A lone methionine sits among the many lysines of this mostly helical site on the translationally-controlled tumor protein homolog from Sordariomycetes. The binder was a 77-residue minibinder. Every structure and binding effect described here was computed, not measured.

Target: MLIYKDIITDDEIISDSYDLKLVDGIVYEADCAMITEGAVTVDTGANASAEEAEEGLEDAEVKVNNIVHSFRLQSTSFDKKGYLAYLKGYMKAVKAGLQAKGAPAEEITAFEKGAQTYVKEKLLPNFKDFEFYTGESMNPDGMIVLLNYREDGVTPYVVVWKHGLSEMKV

Starting binder: KKLSKKERKKLKKKIKKEIKKKLREERRNVSDEDDEELLFAIIDFVFAMAADNGGITIDGLLEIAVAFYLALLKASQ

Backbone model:
């Protein structure tokens, strides 16, 4: 199994236990699922009947995004100006990381051009539809994981920058 | 290739004026404070990315910055 870690913060962001689809050579997308957290027991998962189906139990059953929960991603917010300011610093840090590990010039150029294109064509036109998450550390300099919904309006998906990730085999 | 800090600042101001001119010609202006700050953030972002690439033309920078600004205006609805 591969764990993908933020090259800046070392936070665990996502893993290959999810179906990661490379989009435009620049981001991975992964569909999420809403799961029940509350009173669920991780040992057996068979104790749902104990919930007694009353209001107090309903408060104990919380629907959570499986990827956000599994990697302890932390919700945050941006306006357009703040996001562009953040992204400028982030892209520079990712480029520096690519250079430090000796990435080919072609990869660095593809990252810069692909990121510009993604932001211009996908992110900015739909900015109000995106939700934003930091990694577990809540470090503001690290990757901001994007979350949006598929055209069906109900299937959440996350977007992570391919070049901002390192792999850890476990 | 890479522009000096002074040259970049001067070029950013030129691009800002050209974007405002193009928007006025098309039906829109940058009249409120939030739109002005957003325009500056777009210009600063595009410049940082282009400077890292090197070799992009002034016309290319202008075109990218205008496209970014129009995309953000559409998203503000």
């Amino acid at each position: 199994m591969l764990i993908y870690k933020d090259i800046i913060t070392d936070d665990e962001i996502i893993s290959d236990s999810y179906d990661l689809k490379l989009v435009d050579g620049i981001v991975y997308e992964a569909d999420c699922a809403m799961i029940t957290e509350g009173a669920v027991t991780v040992d057996t998962g068979a104790n749902a009947s104990a919930e007694e189906a009353e209001e107090g139990l309903e408060d104990a059953e919380v629907k959570v995004n499986n990827i956000v929960h599994s990697f302890r991603l932390q919700s945050t917010s941006f306006d357009k100006k703040g996001y562009l300011a953040y992204l400028k610093g982030y892209m520079k840090a990712v480029k520096a990381g690519l250079q430090a590990k000796g990435a080919p010039a072609e990869e660095i150029t593809a990252f810069e051009k692909g990121a510009q294109t993604y932001v211009k064509e996908k992110l900015l036109p739909n900015f109000k539809d995106f939700e934003f998450y930091t990694g577990e550390s809540m470090n503001p300099d690290g990757m901001i994981v994007l979350l949006n919904y598929r055209e069906d309006g109900v299937t959440p998906y996350v977007v992570v920058w391919k070049h901002g990730l390192s792999e850890m085999k476990v | 290739k890479k522009l000096s800090k002074k040259e970049r600042k001067k070029l950013k101001k030129k691009i800002k004026k050209e974007i405002k001119k193009k928007l006025r010609e098309e039906r829109r202006n940058v009249s409120d404070e939030d739109d002005e700050e957003l325009l500056f953030a777009i210009i600063d972002f595009v410049f940082a990315m282009a400077a890292d690439n090197g070799g992009i033309t002034i016309d290319g920078l202008l075109e990218i910055a205008v496209a970014f600004y129009l995309a953000l205006l559409k998203a503000s609805q």

At the start, the binder's second helix lay along target residues including K81, L84, K88 and M91, while its third met K80 and the stretch from Q116 to P125. Each step was compared with the baseline, the best design up to then. Swaps always name binder residues.

## Step 1: F47V

F47V was expected to make little difference. Neither side chain at this second-helix position held a steady target contact, which probably explains the indifference. The starting design remained the baseline.

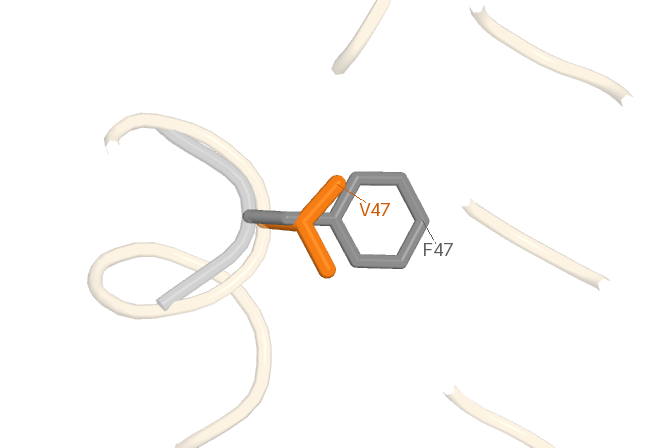
Binder swap F47V, with no target residue near enough to draw; close-ups show old side chains gray, new ones orange and target residues blue. Each close-up shows one of several predicted models, with close polar atoms joined by dashes; some don't hold up in repeat predictions, and the text doesn't count them.

## Step 2: A41L and F68M

Together, A41L and F68M were expected to help, and both entered the baseline. On the second helix, leucine kept alanine's packing against target K81 and L84 and extended it to A85. On the third, methionine met the same target residues as phenylalanine: Q116, V119, K120 and L124. Leucine's reach or methionine's flexibility could have improved the fit.

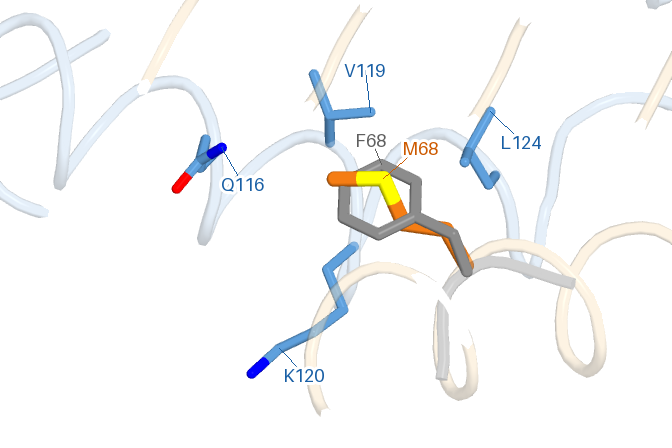
F68M beside target Q116, V119, K120 and L124.

## Step 3: L41T and A71R

L41T with A71R was expected to hurt badly, and the baseline stood. The binder could no longer be placed reliably, so its new contacts were unknown. Threonine shortened the side chain that had covered target K81, L84 and A85. Arginine put bulk and charge where a third-helix alanine had nestled against target L124 and P125. Either could have been responsible.

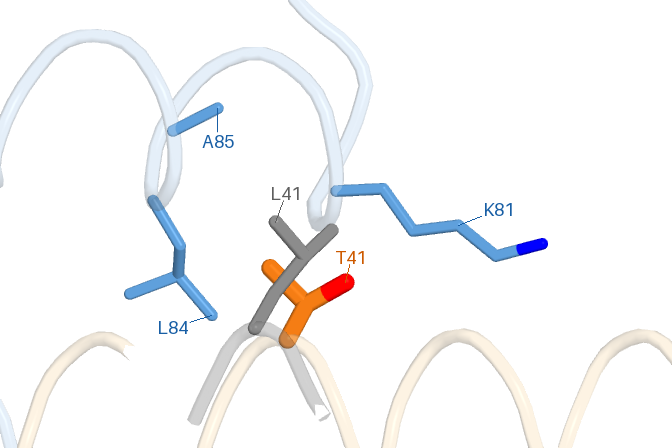
L41T with target K81, L84 and A85.

## Step 4: A75V

No real change was expected from A75V, which was dropped. Near the end of the third helix, alanine had only grazed target L124, P125, F127 and K128. Valine packed against K128, but binder S76 lost its backbone hydrogen bond to that lysine, perhaps an even trade.

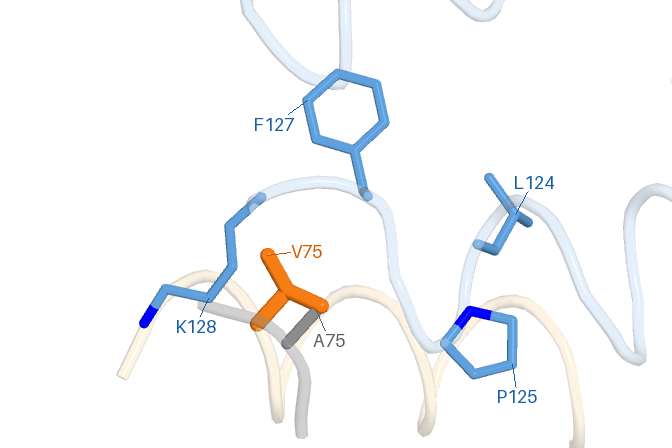
A75V near target L124, P125, F127 and K128.

## Step 5: M68L

On its own, M68L was expected to hurt, so methionine stayed. Leucine still reached target V119, K120 and L124 but missed Q116, which also lost its backbone hydrogen bond with binder V46. Since both methionine and phenylalanine had reached Q116, the shorter, branched leucine probably spanned this patch less well.

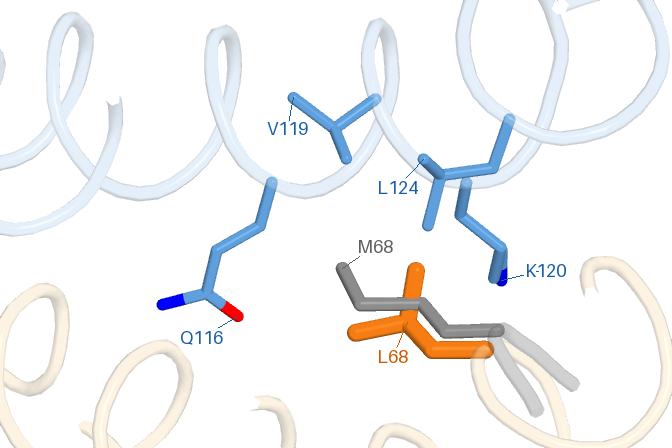
M68L against target Q116, V119, K120 and L124.

## Step 6: A51W and M68L

Combining A51W with M68L was expected to hurt, and neither was kept. Alanine 51, late in the second helix, had brushed target E112, whereas tryptophan found no lasting partner. Binder L68 now missed both Q116 and L124 on the target. The large ring evidently offered no rescue.

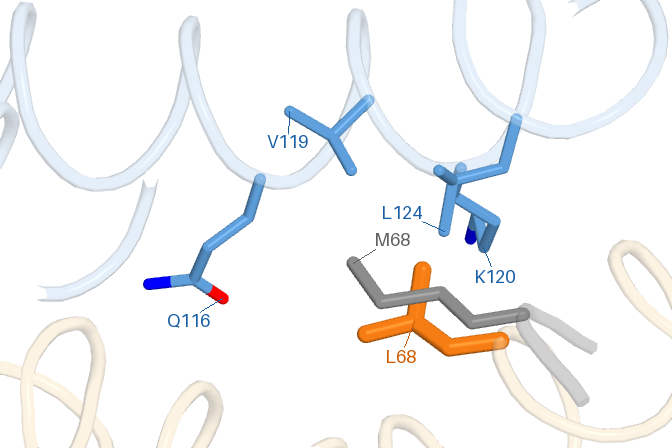
M68L, made here alongside A51W, with target Q116, V119, K120 and L124.

## Step 7: F45Y, A51N and A75L

The trio F45Y, A51N and A75L was expected to hurt and was discarded. In mid-second helix, tyrosine preserved phenylalanine's packing on target L87, K88 and V119 and added a hydrogen bond to Q116. Binder N51 made no steady contact, while L75 engaged target F127 and K128. Burying a hydroxyl may have cost more than its bond repaid, but the contacts gave no clear explanation.

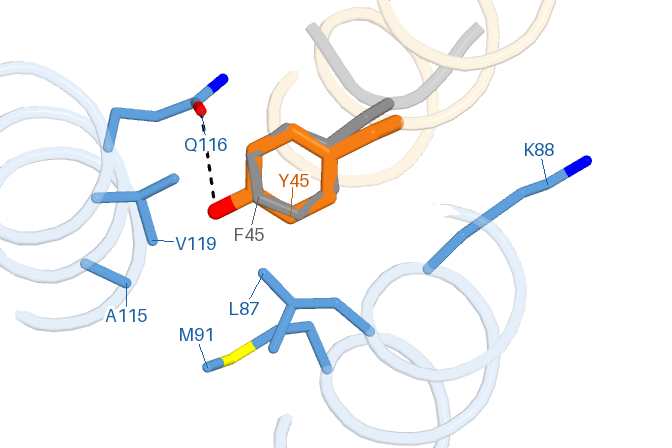
F45Y among target L87, K88, M91, A115, Q116 and V119.

## Step 8: D34Y, L38S and L41E

D34Y, L38S and L41E were expected to hurt as a set, leaving the baseline unchanged. Target K81 lost its salt bridge with binder loop residue 34 and most of its contact with second-helix residue 38. Glutamate 41 paired with target K88 and kept A85, but let go of K81 and L84. The new charge pair apparently could not replace the lost nonpolar packing.

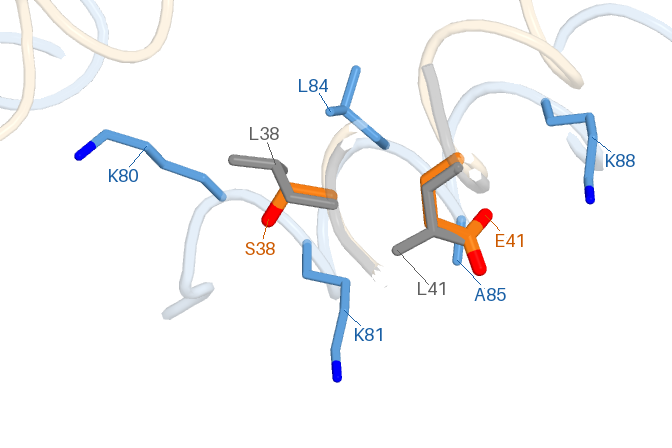
L41E and L38S with target K80, K81, L84, A85 and K88.

## Step 9: A48L and I64M

A48L plus I64M was expected to be about neutral and was not adopted. Leucine, on the second helix, added target M91 and a backbone hydrogen bond with K95 to alanine's K88 and K92 contacts. Methionine, on the third, added target K120 to Q116. Losses may have offset this, as binder F45 left target K88 and binder S76 lost its bond to K128.

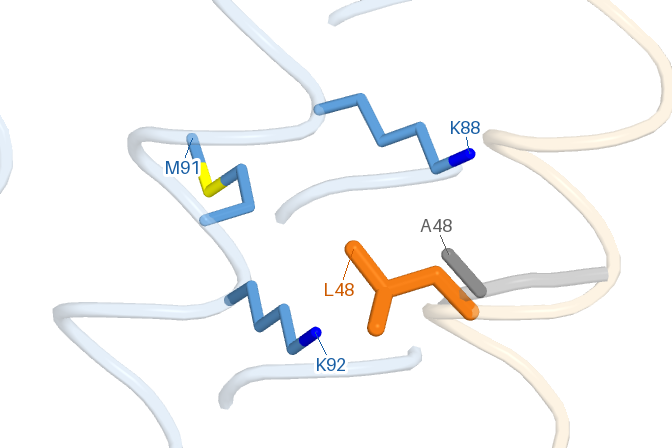
A48L next to target K88, M91 and K92.

## Step 10: D44E and S76D

The pair D44E and S76D was expected to help and was carried forward. Glutamate retained the second helix's packing and salt bridge with target K88. At the end of the third helix, serine's hydrogen bonds to target K80 and K128 gave way to an aspartate salt bridge with K80. Acids plausibly suited these lysines, though neither swap was tested alone.

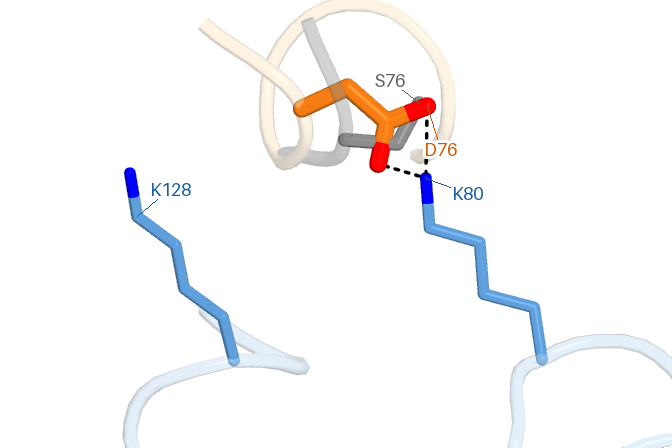
S76D with target K80 and K128.

## Step 11: A50G and I64M

With A50G and I64M, binding was expected to stay much the same, and so did the baseline. Second-helix position 50 went from skimming target E112 to skimming Q116. Methionine again picked up target K120 without evident benefit, though glycine's tendency to loosen helices could have masked a gain.

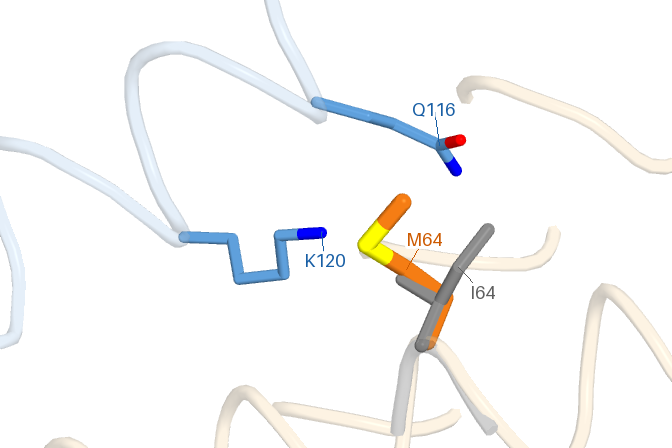
I64M beside target Q116 and K120.

## Step 12: L41I and I42M

L41I and I42M were expected to hurt severely, so both were rejected. Isoleucine held target K81 and L84 but lost A85, while the neighboring methionine turned a glancing L84 contact into packing. Farther away, binder M49 lost target F111. Branching close to the backbone at 41, or extra length at 42, may have shifted the helix.

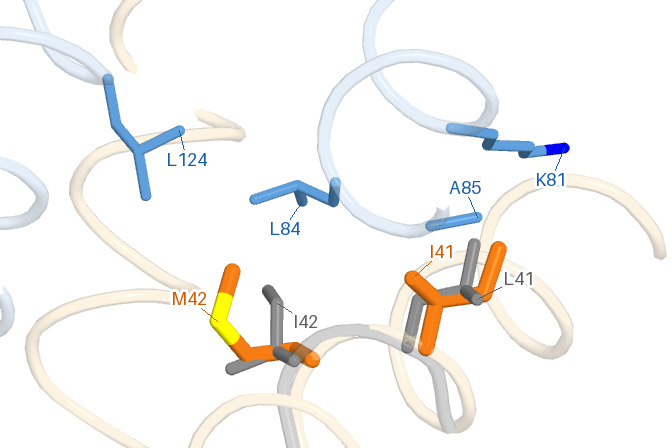
L41I and I42M with target K81, L84, A85 and L124.

## Step 13: A48Y and Q77W

A48Y with Q77W was expected to hurt a great deal and went no further. Tyrosine met only alanine's target partners, K88 and K92, and the terminal tryptophan lost glutamine's faint touch on K128. Binder M49 came away from target F111 and Q116, suggesting that the ring next door might have pried the helix outward.

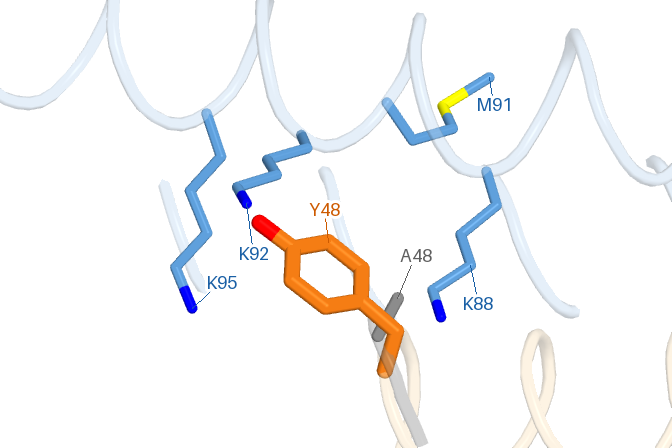
A48Y near target K88, M91, K92 and K95.

## Step 14: N53I

N53I was expected neither to help nor to hurt, and asparagine was retained. This loop position had no steady target contact before or after, so the nonpolar side chain presumably had nothing to bury against.

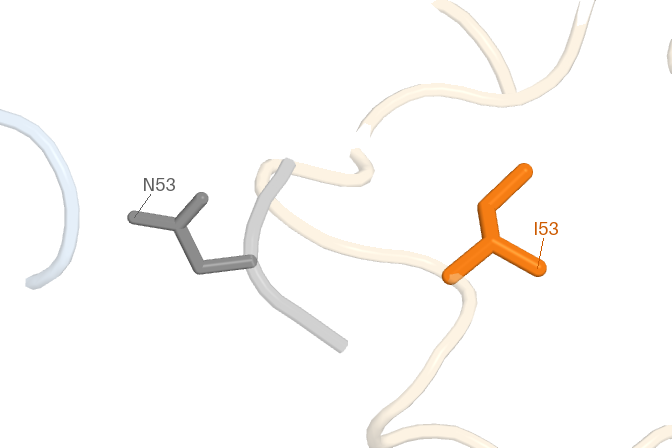
N53I, with the old binder laid onto the new pose and no target residue close enough to draw.

## Step 15: D34Y and L38I

D34Y paired with L38I was expected to help, giving a new baseline. Tyrosine again gave up the salt bridge to target K81, but binder D35 took it over. Isoleucine packed on K81, which leucine had by then only grazed, and binder I42 and L72 gained target L84 and F127, respectively. Tighter packing seemed a likelier cause than any direct role for tyrosine.

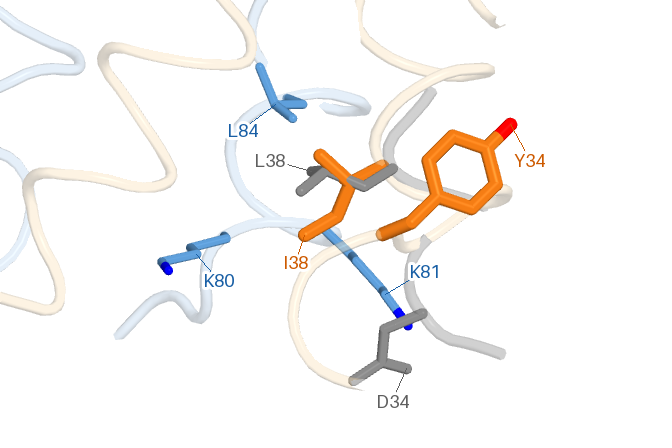
L38I and D34Y with target K80, K81 and L84.

## Step 16: A51K and I56L

Little was expected to change with A51K and I56L, and neither was taken up. Lysine came near target E112 and K95 without forming a salt bridge. Loop position 56 stayed at the fringe of target Q116. Both were probably too peripheral to matter.

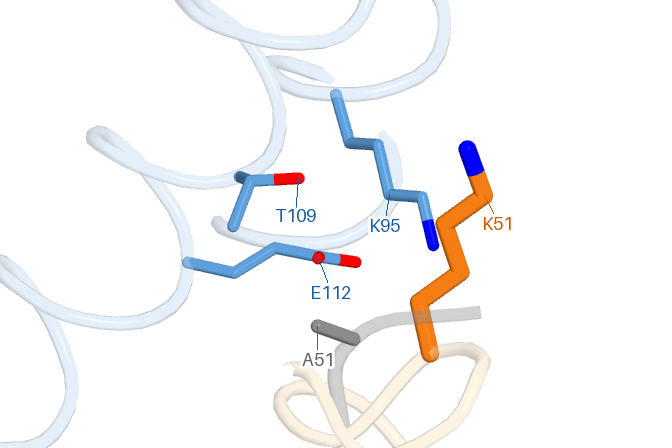
A51K near target K95, T109 and E112.

## Step 17: A48L, L70M and A75S

A48L, L70M and A75S were jointly expected to help, and all joined the baseline. Leucine again reached target M91 and made the backbone bond with K95. Third-helix position 70 had no steady target contact either way, while serine added target F127 to alanine's P125 contact. Because A48L had been part of a neutral pair in step 9, any benefit from it seemed to depend on context.

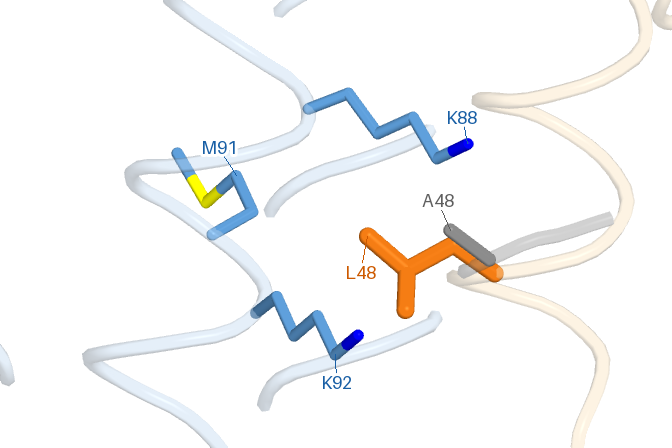
A48L against target K88, M91 and K92.

## Step 18: Q77E

Q77E alone was expected to help and was kept. The terminal glutamine had lacked a steady contact, and glutamate only brushed target K128. Elsewhere, binder D52 gained a backbone hydrogen bond with target E112, and binder N53 packed on K113. General attraction to the lysine-rich surface was a plausible reason.

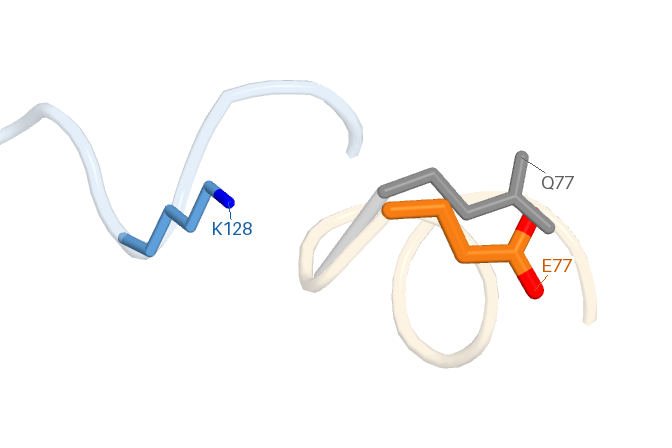
Q77E near target K128.

## What the target wants

The step 18 design was the best overall, with a confidently modelled interface and far better predicted binding than the start.

Final binder: KKLSKKERKKLKKKIKKEIKKKLREERRNVSDEYDEEILFLIIEFVFLMAADNGGITIDGLLEIAVAMYMALLKSDE

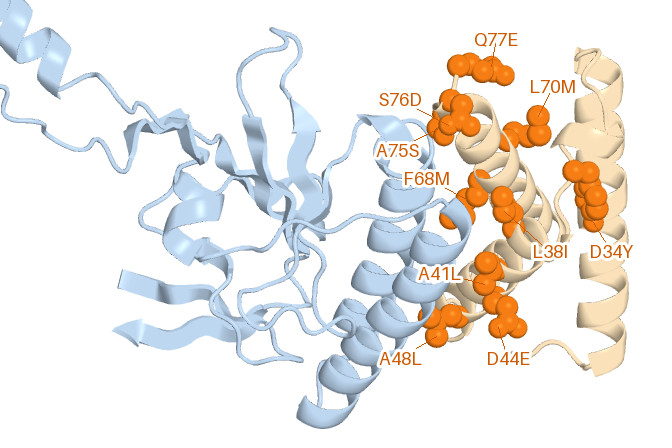
The final complex, with the target pale blue, the binder pale orange and side chains that differ from the start as orange spheres.

The predictions favored a nonpolar core. Binder L41 covered target K81, L84 and A85, flanked by I38 and I42, while F45, L48 and M49 gathered around target M91. On the third helix, binder M68 spanned target Q116 to L124, with a small A71 against P125 and L72 reaching K80 and F127.

Around that core they favored acids facing target lysines: binder D35 and E37 at K81, E44 at K88, D52 at K95, D76 at K80 and E77 near K128.

The clearest thing to avoid was leucine at binder position 68. Designs also fared worse with threonine, glutamate or isoleucine at 41, tyrosine at 45 or 48, arginine at 71 or tryptophan at 77, although each of those came with other swaps and could not be blamed alone.